Recognition of a cyclodiphosphate synthase by a minibinder

An asparagine in a loop of the target, 2-C-methyl-D-erythritol 2,4-cyclodiphosphate synthase from Marinimicrobia bacterium, offered its backbone for pairing with a strand of a 69-residue minibinder. The site around it was built mostly from loops. All structures and binding effects described here were computed from modelled interfaces, not measured.

Target sequence: MYRIGQGIDFHQLVENVPLIIGNVTIPFHKGSEGHSDGDVLFHALTDAIFGSIGAGDLGFHFPSTSSKWKDADSTIFLKYAVKMLKDKKYKIVNTDSTIILQKPKISAYIPKIKKKISQITDCNNVSIKSTTTDYLGFVGNSMGICAISNVLICKDS

Starting binder: QRIVLIAATTEDLPGYRIYRMIFLDRRTGDTFKVRAFVPTSDPNPRAVVRRVVERRRRRHLRWAAEVYQ

The two are predicted to dock like this:
């Protein structure tokens, strides 16, 4: 038996804040703003895992009204979702993520991001892609960033 | 002063400096972090850091107003 999960996340890009994607800091004049470290990829992947096991979403588990999670490293959220998945006797078969941003180019950072995801999820089948909007809309003018993540899970008999 | 700086460090990277600061809200007892990422070529890094701090401070104060209402 296989189950799928999907997560979608957006963050505003603001001047002179670190851009963190997949726990990797990427040099750029803008970075993501949010209640946590603003890691759009780890948030989307965390939500994908929660969705695959029917456990709600990131906001349910880590409310923005709680001071406990303010400025949290998003690895905390992803590790929590993976632990819940494993406690339910599931394993991750593969992940497939798309990062949607106009700038900067992130292709050079993808191998390191894949490694971090593999270490946290215990899954080597990690696909990460990026795309622009060809200068259209809020992504195209670097006002925001989006990530879409999908996960396939199966029972870890 | 309601919002007080309690810790600050810097880290130098090729082409950039990261400013890491922790502030205390004396009214609520909460802390919040500010991280500013500034190119070393910037002619006025202190002004950049102040702008980043003020943006984060306003966000903290909005959050506190919502949570402690």
């Amino acid at each position: 038996m296989y189950r799928i999960g999907q997560g979608i996340d957006f963050h505003q890009l603001v001047e002179n804040v670190p851009l963190i994607i997949g726990n990797v800091t990427i040099p750029f004049h803008k970075g993501s703003e949010g209640h946590s470290d603003g890691d759009v990829l780890f948030h989307a992947l965390t939500d994908a895992i929660f969705g695959s096991i029917g456990a709600g979403d990131l906001g349910f588990h880590f409310p923005s009204t709680s001071s406990k999670w303010k400025d949290a490293d998003s690895t905390i959220f992803l590790k929590y979702a993976v632990k819940m998945l494993k406690d339910k006797k599931y394993k991750i078969v593969n992940t497939d993520s798309t990062i949607i941003l106009q700038k900067p180019k992130i292709s050079a950072y993808i191998p390191k991001i894949k490694k971090k995801i593999s270490q946290i999820t215990d899954c080597n089948n990690v696909s990460i892609k990026s795309t622009t909007t060809d200068y259209l809309g809020f992504v195209g003018n670097s006002m925001g960033i989006c990530a879409i993540s999908n996960v396939l899970i199966c029972k870890d008999s | 002063q309601r919002i007080v700086l309690i810790a600050a460090t810097t880290e130098d990277l090729p082409g950039y400096r990261i400013y890491r600061m922790i502030f205390l809200d004396r009214r609520t007892g909460d802390t919040f972090k500010v991280r500013a990422f500034v190119p070393t070529s910037d002619p006025n890094p202190r002004a950049v850091v102040r702008r980043v701090v003020e943006r984060r401070r306003r966000r903290h104060l909005r959050w506190a107003a919502e949570v402690y209402q």

At the start, binder F37, on strand 3, paired with that asparagine, target N16, and lay against target V17, P18 and P27. Binder Y16, on strand 2, also met P27. The binder's helix ran from target N16, past E33, to T65 and K70. Each step made one or two replacements in the parent sequence, meaning the best design up to that point.

Step 1. The K33R/V52R variant was predicted to bind more weakly than the parent sequence and was dropped. Binder K33, on strand 3, had rested against target D71 with a backbone hydrogen bond, while V52, on the helix, had touched target N16. The variant could not be placed reliably. A long arginine may have crowded N16, but neither replacement was tested alone.

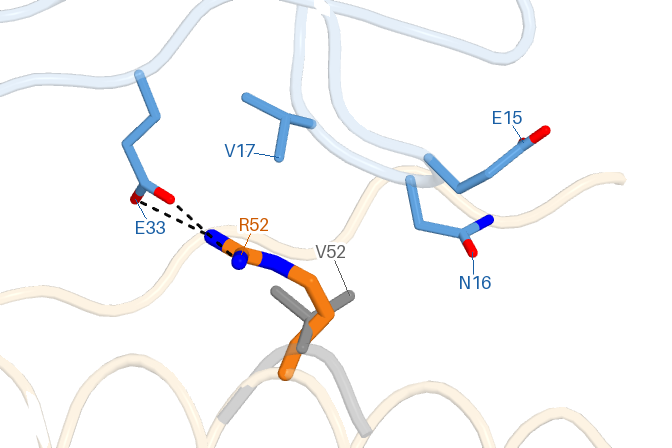
Binder V52R beside target E15, N16, V17 and E33, with the old side chain gray, the new one orange and the target residues blue. Throughout, dashed lines are the polar contacts of just the one model drawn; the description keeps to bonds found in a majority of the models.

Step 2. The computed effect of R35Q/V48A on binding was negative, and the pair was discarded. Binder R35, on strand 3, had leaned on target P18, and helix residue V48 on target N16. No dependable complex emerged. Both replacements shortened a side chain, which plausibly left this loop less well covered.

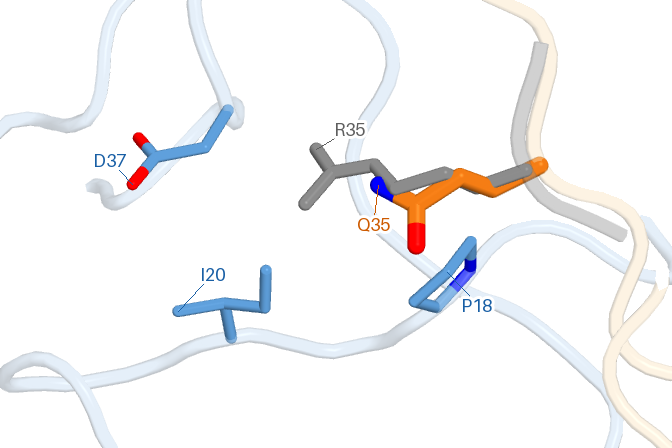
Binder R35Q with target P18, I20 and D37.

Step 3. The predicted affinity of the R55M variant came out about even, so the parent sequence stayed. On the helix, methionine met target V14 as arginine had, suggesting that this contact needed a flexible hydrocarbon chain more than a charge. Binder W63 lost its contact with target H35 at no evident cost.

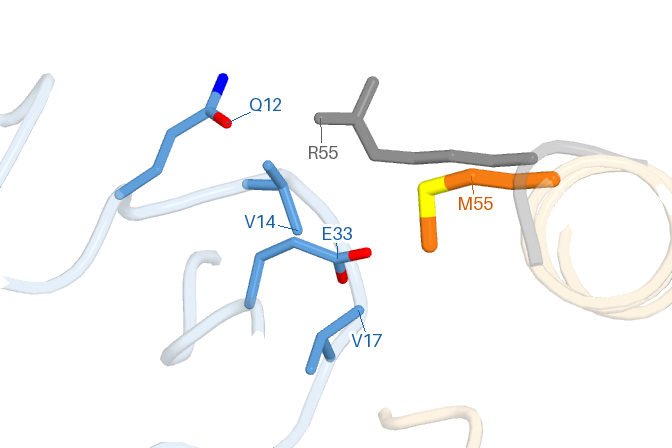
Binder R55M with target Q12, V14, V17 and E33.

Step 4. The R51K/R55K variant was expected to bind less well than the parent sequence and was not kept. On the helix, R51 had only grazed target N16, while R55 had lain against target V14. Although both charges were preserved, the binder's position became uncertain. Positive charge alone apparently did not substitute for arginine at one or both sites.

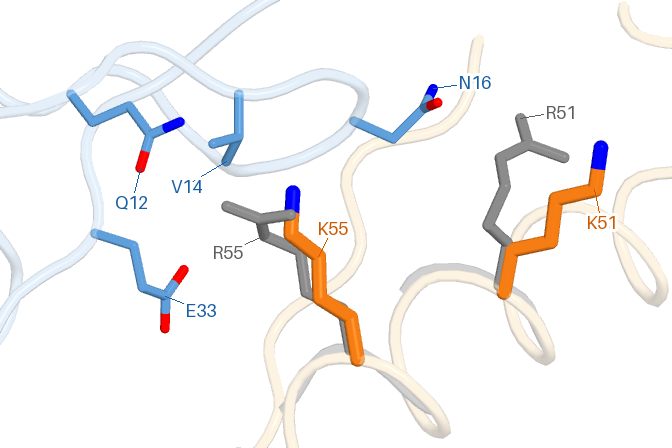
Binder R51K/R55K with target Q12, V14, N16 and E33.

Step 5. The modelled effect of R55F/V67I on binding was unfavorable, leaving the parent sequence unchanged. These helix positions had contacted target V14 and T65, respectively, and the variant gave no trustworthy arrangement. A rigid ring at 55 or an extra carbon at 67 may have fitted poorly.

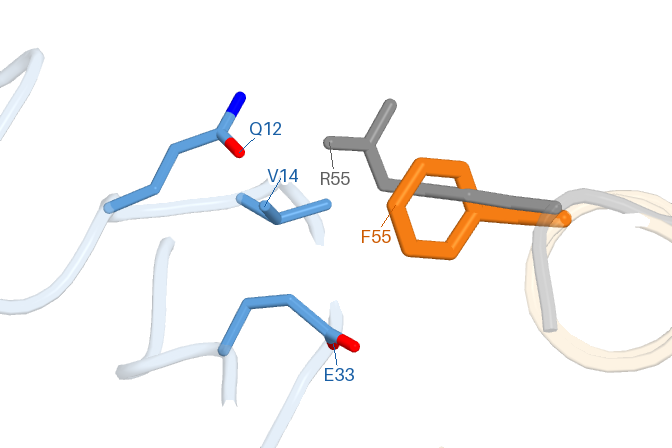
Binder R55F with target Q12, V14 and E33.

Step 6. The I18L variant came out ahead in predicted affinity and became the parent sequence. Binder I18, on strand 2, had made no lasting contact, whereas leucine reached target P18. Moving the branch point outward probably brought a methyl group onto the nonpolar proline ring. Binder Y16 also gained packing against target H29 and a hydrogen bond to its backbone.

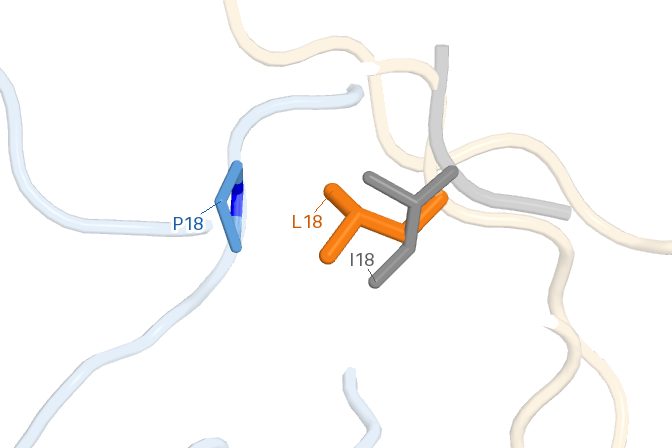
Binder I18L with target P18.

Step 7. The A36T variant was predicted to bind far more weakly than the parent sequence and was rejected. Binder A36, on strand 3, had scarcely met target N16, but it adjoined the backbone pairing made by F37. The variant had no reliable placement. Threonine's branched, polar side chain may have disturbed the strand or the fold, though the contacts alone did not explain so large a loss.

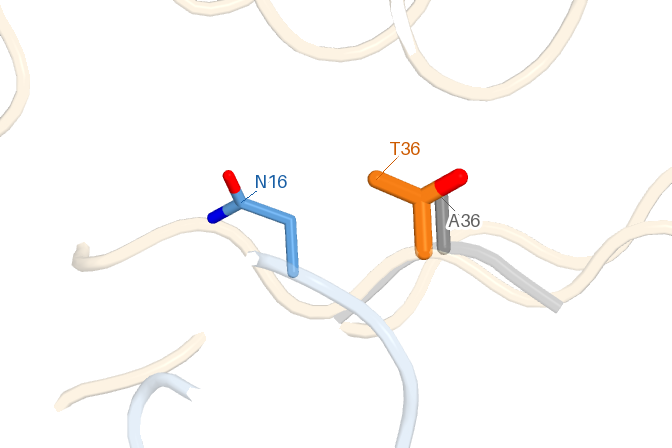
Binder A36T with target N16.

Step 8. The computed effect of P39H on binding was neutral, and proline was retained. Binder P39, on strand 3, had brushed target N16, and histidine found no steady partner. The position seemed peripheral to recognition.

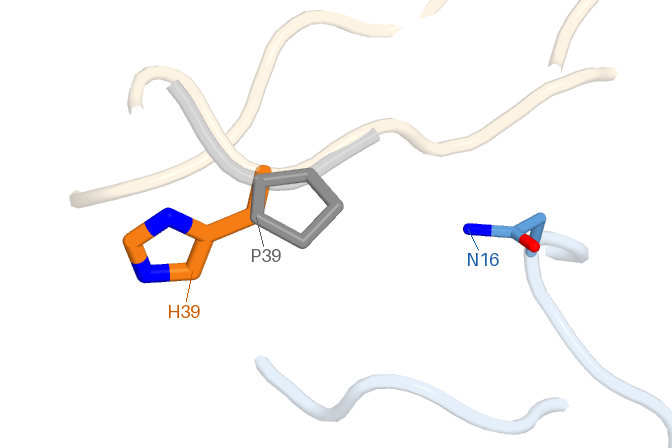
Binder P39H with target N16.

Step 9. The L13V/F37Y variant fell behind the parent sequence in predicted affinity and was set aside. On strand 1, valine lost leucine's faint contact with target T25. Binder Y37 kept the backbone bonds to target N16 and the packing on N16, V17 and P18, but no longer reached T25 or P27. Binder L18 also came away from target P18. That loss may have mattered, but could not be assigned to either replacement.

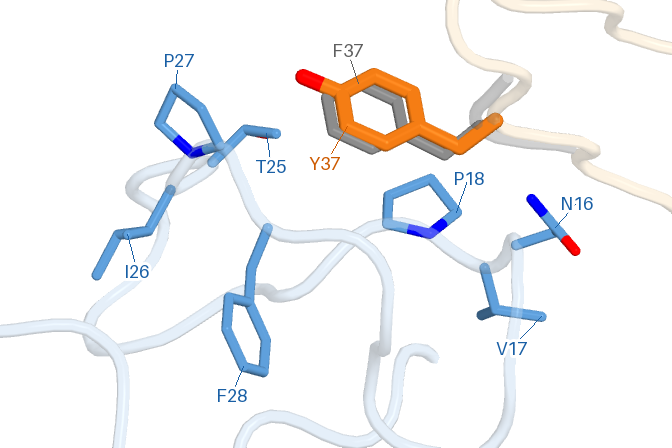
Binder F37Y with target N16, V17, P18 and T25 through F28.

Step 10. The Y16E variant was expected to bind much more weakly and was discarded. Binder Y16 had lain along target P27, F28 and H29, hydrogen bonding to the H29 backbone. With glutamate, no convincing complex formed in the model. A carboxylate, costly to strip of water, was presumably a poor substitute for a broad ring on this surface.

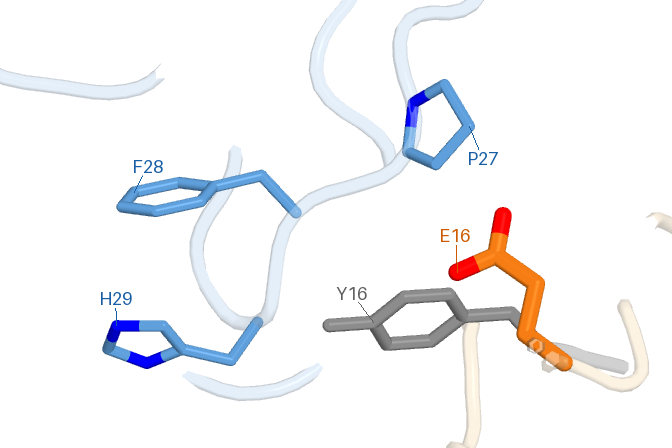
Binder Y16E, laid onto the earlier design's pose, with target P27, F28 and H29.

Step 11. The predicted effect of R59Q/W63E on binding was negative, and neither helix replacement was kept. Binder R59 had formed a salt bridge with target E33 and a hydrogen bond to the G34 backbone; glutamine held neither. Binder W63 had covered target S67 and K70 and bonded to the S64 backbone. Glutamate traded these for a salt bridge with K70, and binder V67 left target T65. The new ion pair apparently did not repay the combined losses.

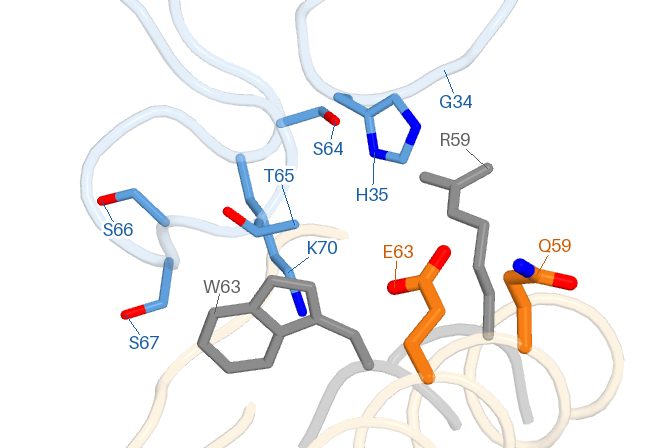
Binder R59Q/W63E with target G34, H35, S64 through S67 and K70.

Step 12. The modelled affinity of the Y16F variant was about level with the parent sequence, and tyrosine stayed. Phenylalanine preserved the packing on target P27, F28 and H29 without the hydrogen bond. Together with step 10, this suggested that the ring mattered more than its hydroxyl.

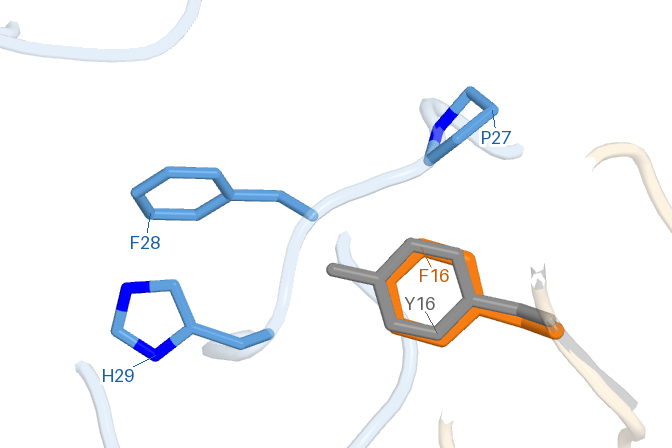
Binder Y16F with target P27, F28 and H29.

Step 13. The F32Y variant was predicted to bind on par with the parent sequence and was not adopted. Either ring at this strand 3 position only skimmed target K70 and D71, so the added hydroxyl seemed to contribute little.

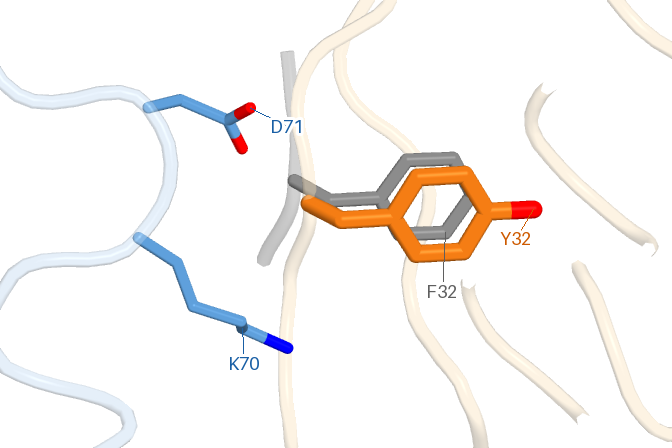
Binder F32Y with target K70 and D71.

Step 14. The computed effect of R20W/W63Y on binding was strongly negative, and the pair was rejected. Binder position 20, on strand 2, made no steady contact before or after. Binder Y63 lost tryptophan's bond to target S64 and only glanced off T65, S67 and K70. Binder T31 lost its backbone bond to target K70, and binder V67 its contact with T65, although binder Y16 gained a bond to the target F28 backbone. The smaller ring probably loosened this end of the interface, but harm from R20W could not be excluded.

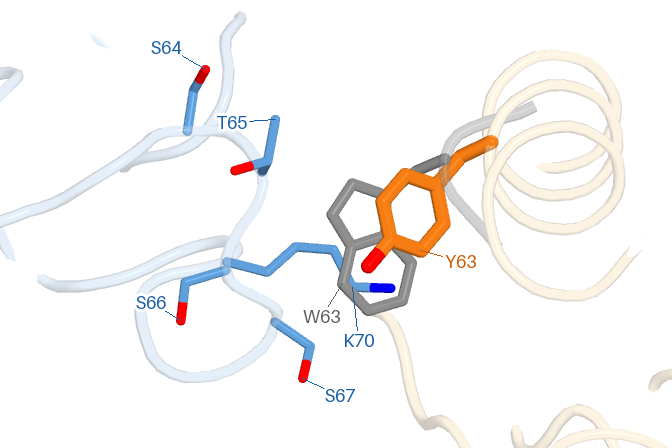
Binder W63Y with target S64 through S67 and K70.

Step 15. The F23Y/R59M variant surpassed the parent sequence in predicted affinity, and both replacements were carried forward. Neither ring at position 23, on strand 2, engaged the target steadily. Binder M59 still rested on target E33, but without the salt bridge or the bond to G34. Binder V52 lost its contact with target N16, and binder R55 a bond to the target E15 backbone. These losses did not explain the gain. Methionine may have been cheaper to bury than arginine, but its share was not isolated.

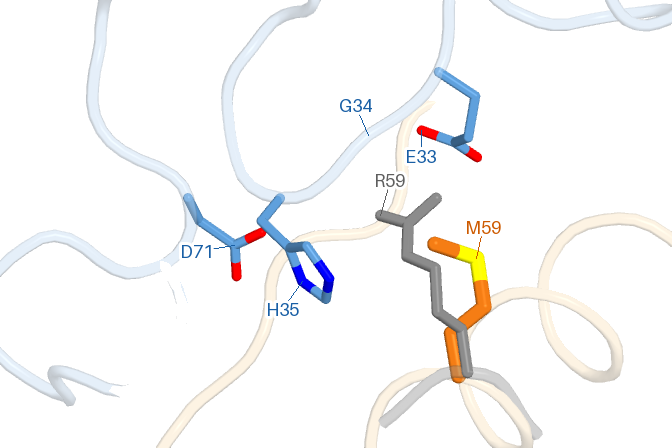
Binder R59M with target E33, G34, H35 and D71.

Step 16. The F37M variant was expected to bind more strongly and became the parent sequence. Methionine kept the backbone bonds to target N16 and the packing on N16 and P18, while giving up V17, T25 and P27. The T25 and P27 contacts, also lost in step 9, thus appeared dispensable. A flexible side chain may have settled against the loop more easily than either aromatic ring.

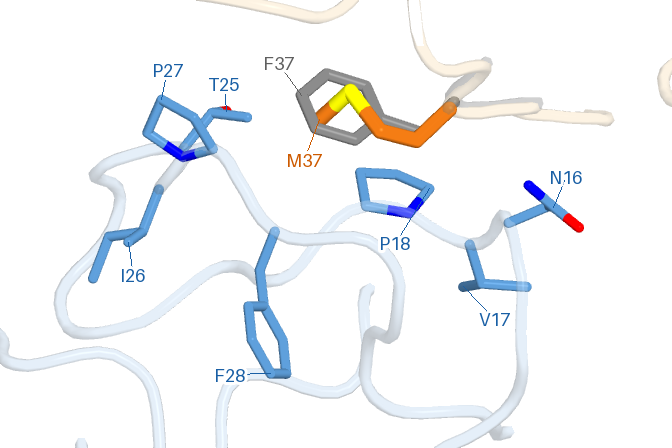
Binder F37M with target N16, V17, P18 and T25 through F28.

Step 17. The modelled effect of E54D on binding was neutral, and glutamate remained. Neither acid at this helix position made lasting contact with the target, consistent with the indifference to chain length.

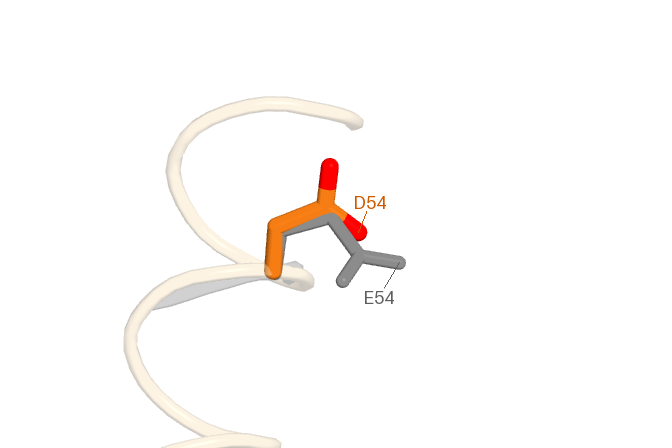
Binder E54D, with no target residue close enough to be drawn.

The best design was the one from step 16. It carried I18L/F23Y/F37M/R59M and was predicted to bind far better than the starting binder, with a confidently modelled interface.

Final binder: QRIVLIAATTEDLPGYRLYRMIYLDRRTGDTFKVRAMVPTSDPNPRAVVRRVVERRRRMHLRWAAEVYQ

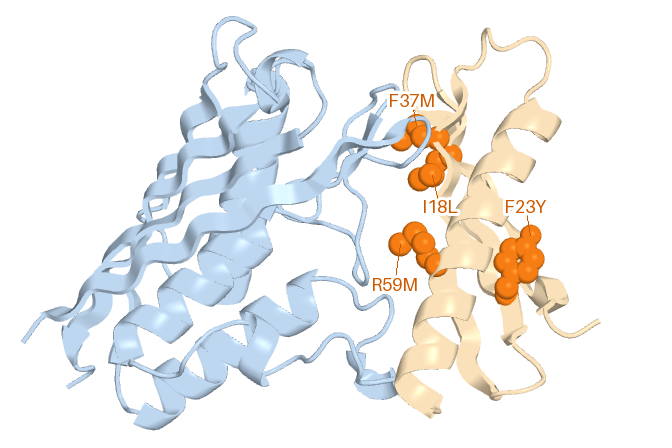
The whole final complex, with the target pale blue, the binder pale orange and the side chains that differ from the start as orange spheres.

On the binder's strands, the predictions favored backbone pairing between position 37 and target N16, with methionine at 37 and leucine at 18 joining R35 against target P18. They also favored an aromatic ring at binder position 16, tyrosine or phenylalanine, over target P27 through H29. On the helix, they favored tryptophan at 63 against target S64, S67 and K70, and methionine at 59 against target E33, although both preferences rested on paired replacements. Polar contacts completed the final model: binder R55 and R56 formed salt bridges with target E33, binder R56 and K33 engaged target D71, and binder H60 bonded to target K70.

The clearest things to avoid were glutamate at binder position 16 and threonine in place of the small alanine at 36. With less certainty, the predictions also argued against a smaller side chain at 63, shortening 35 and 48 together, and the bulkier pairs K33R/V52R and R55F/V67I.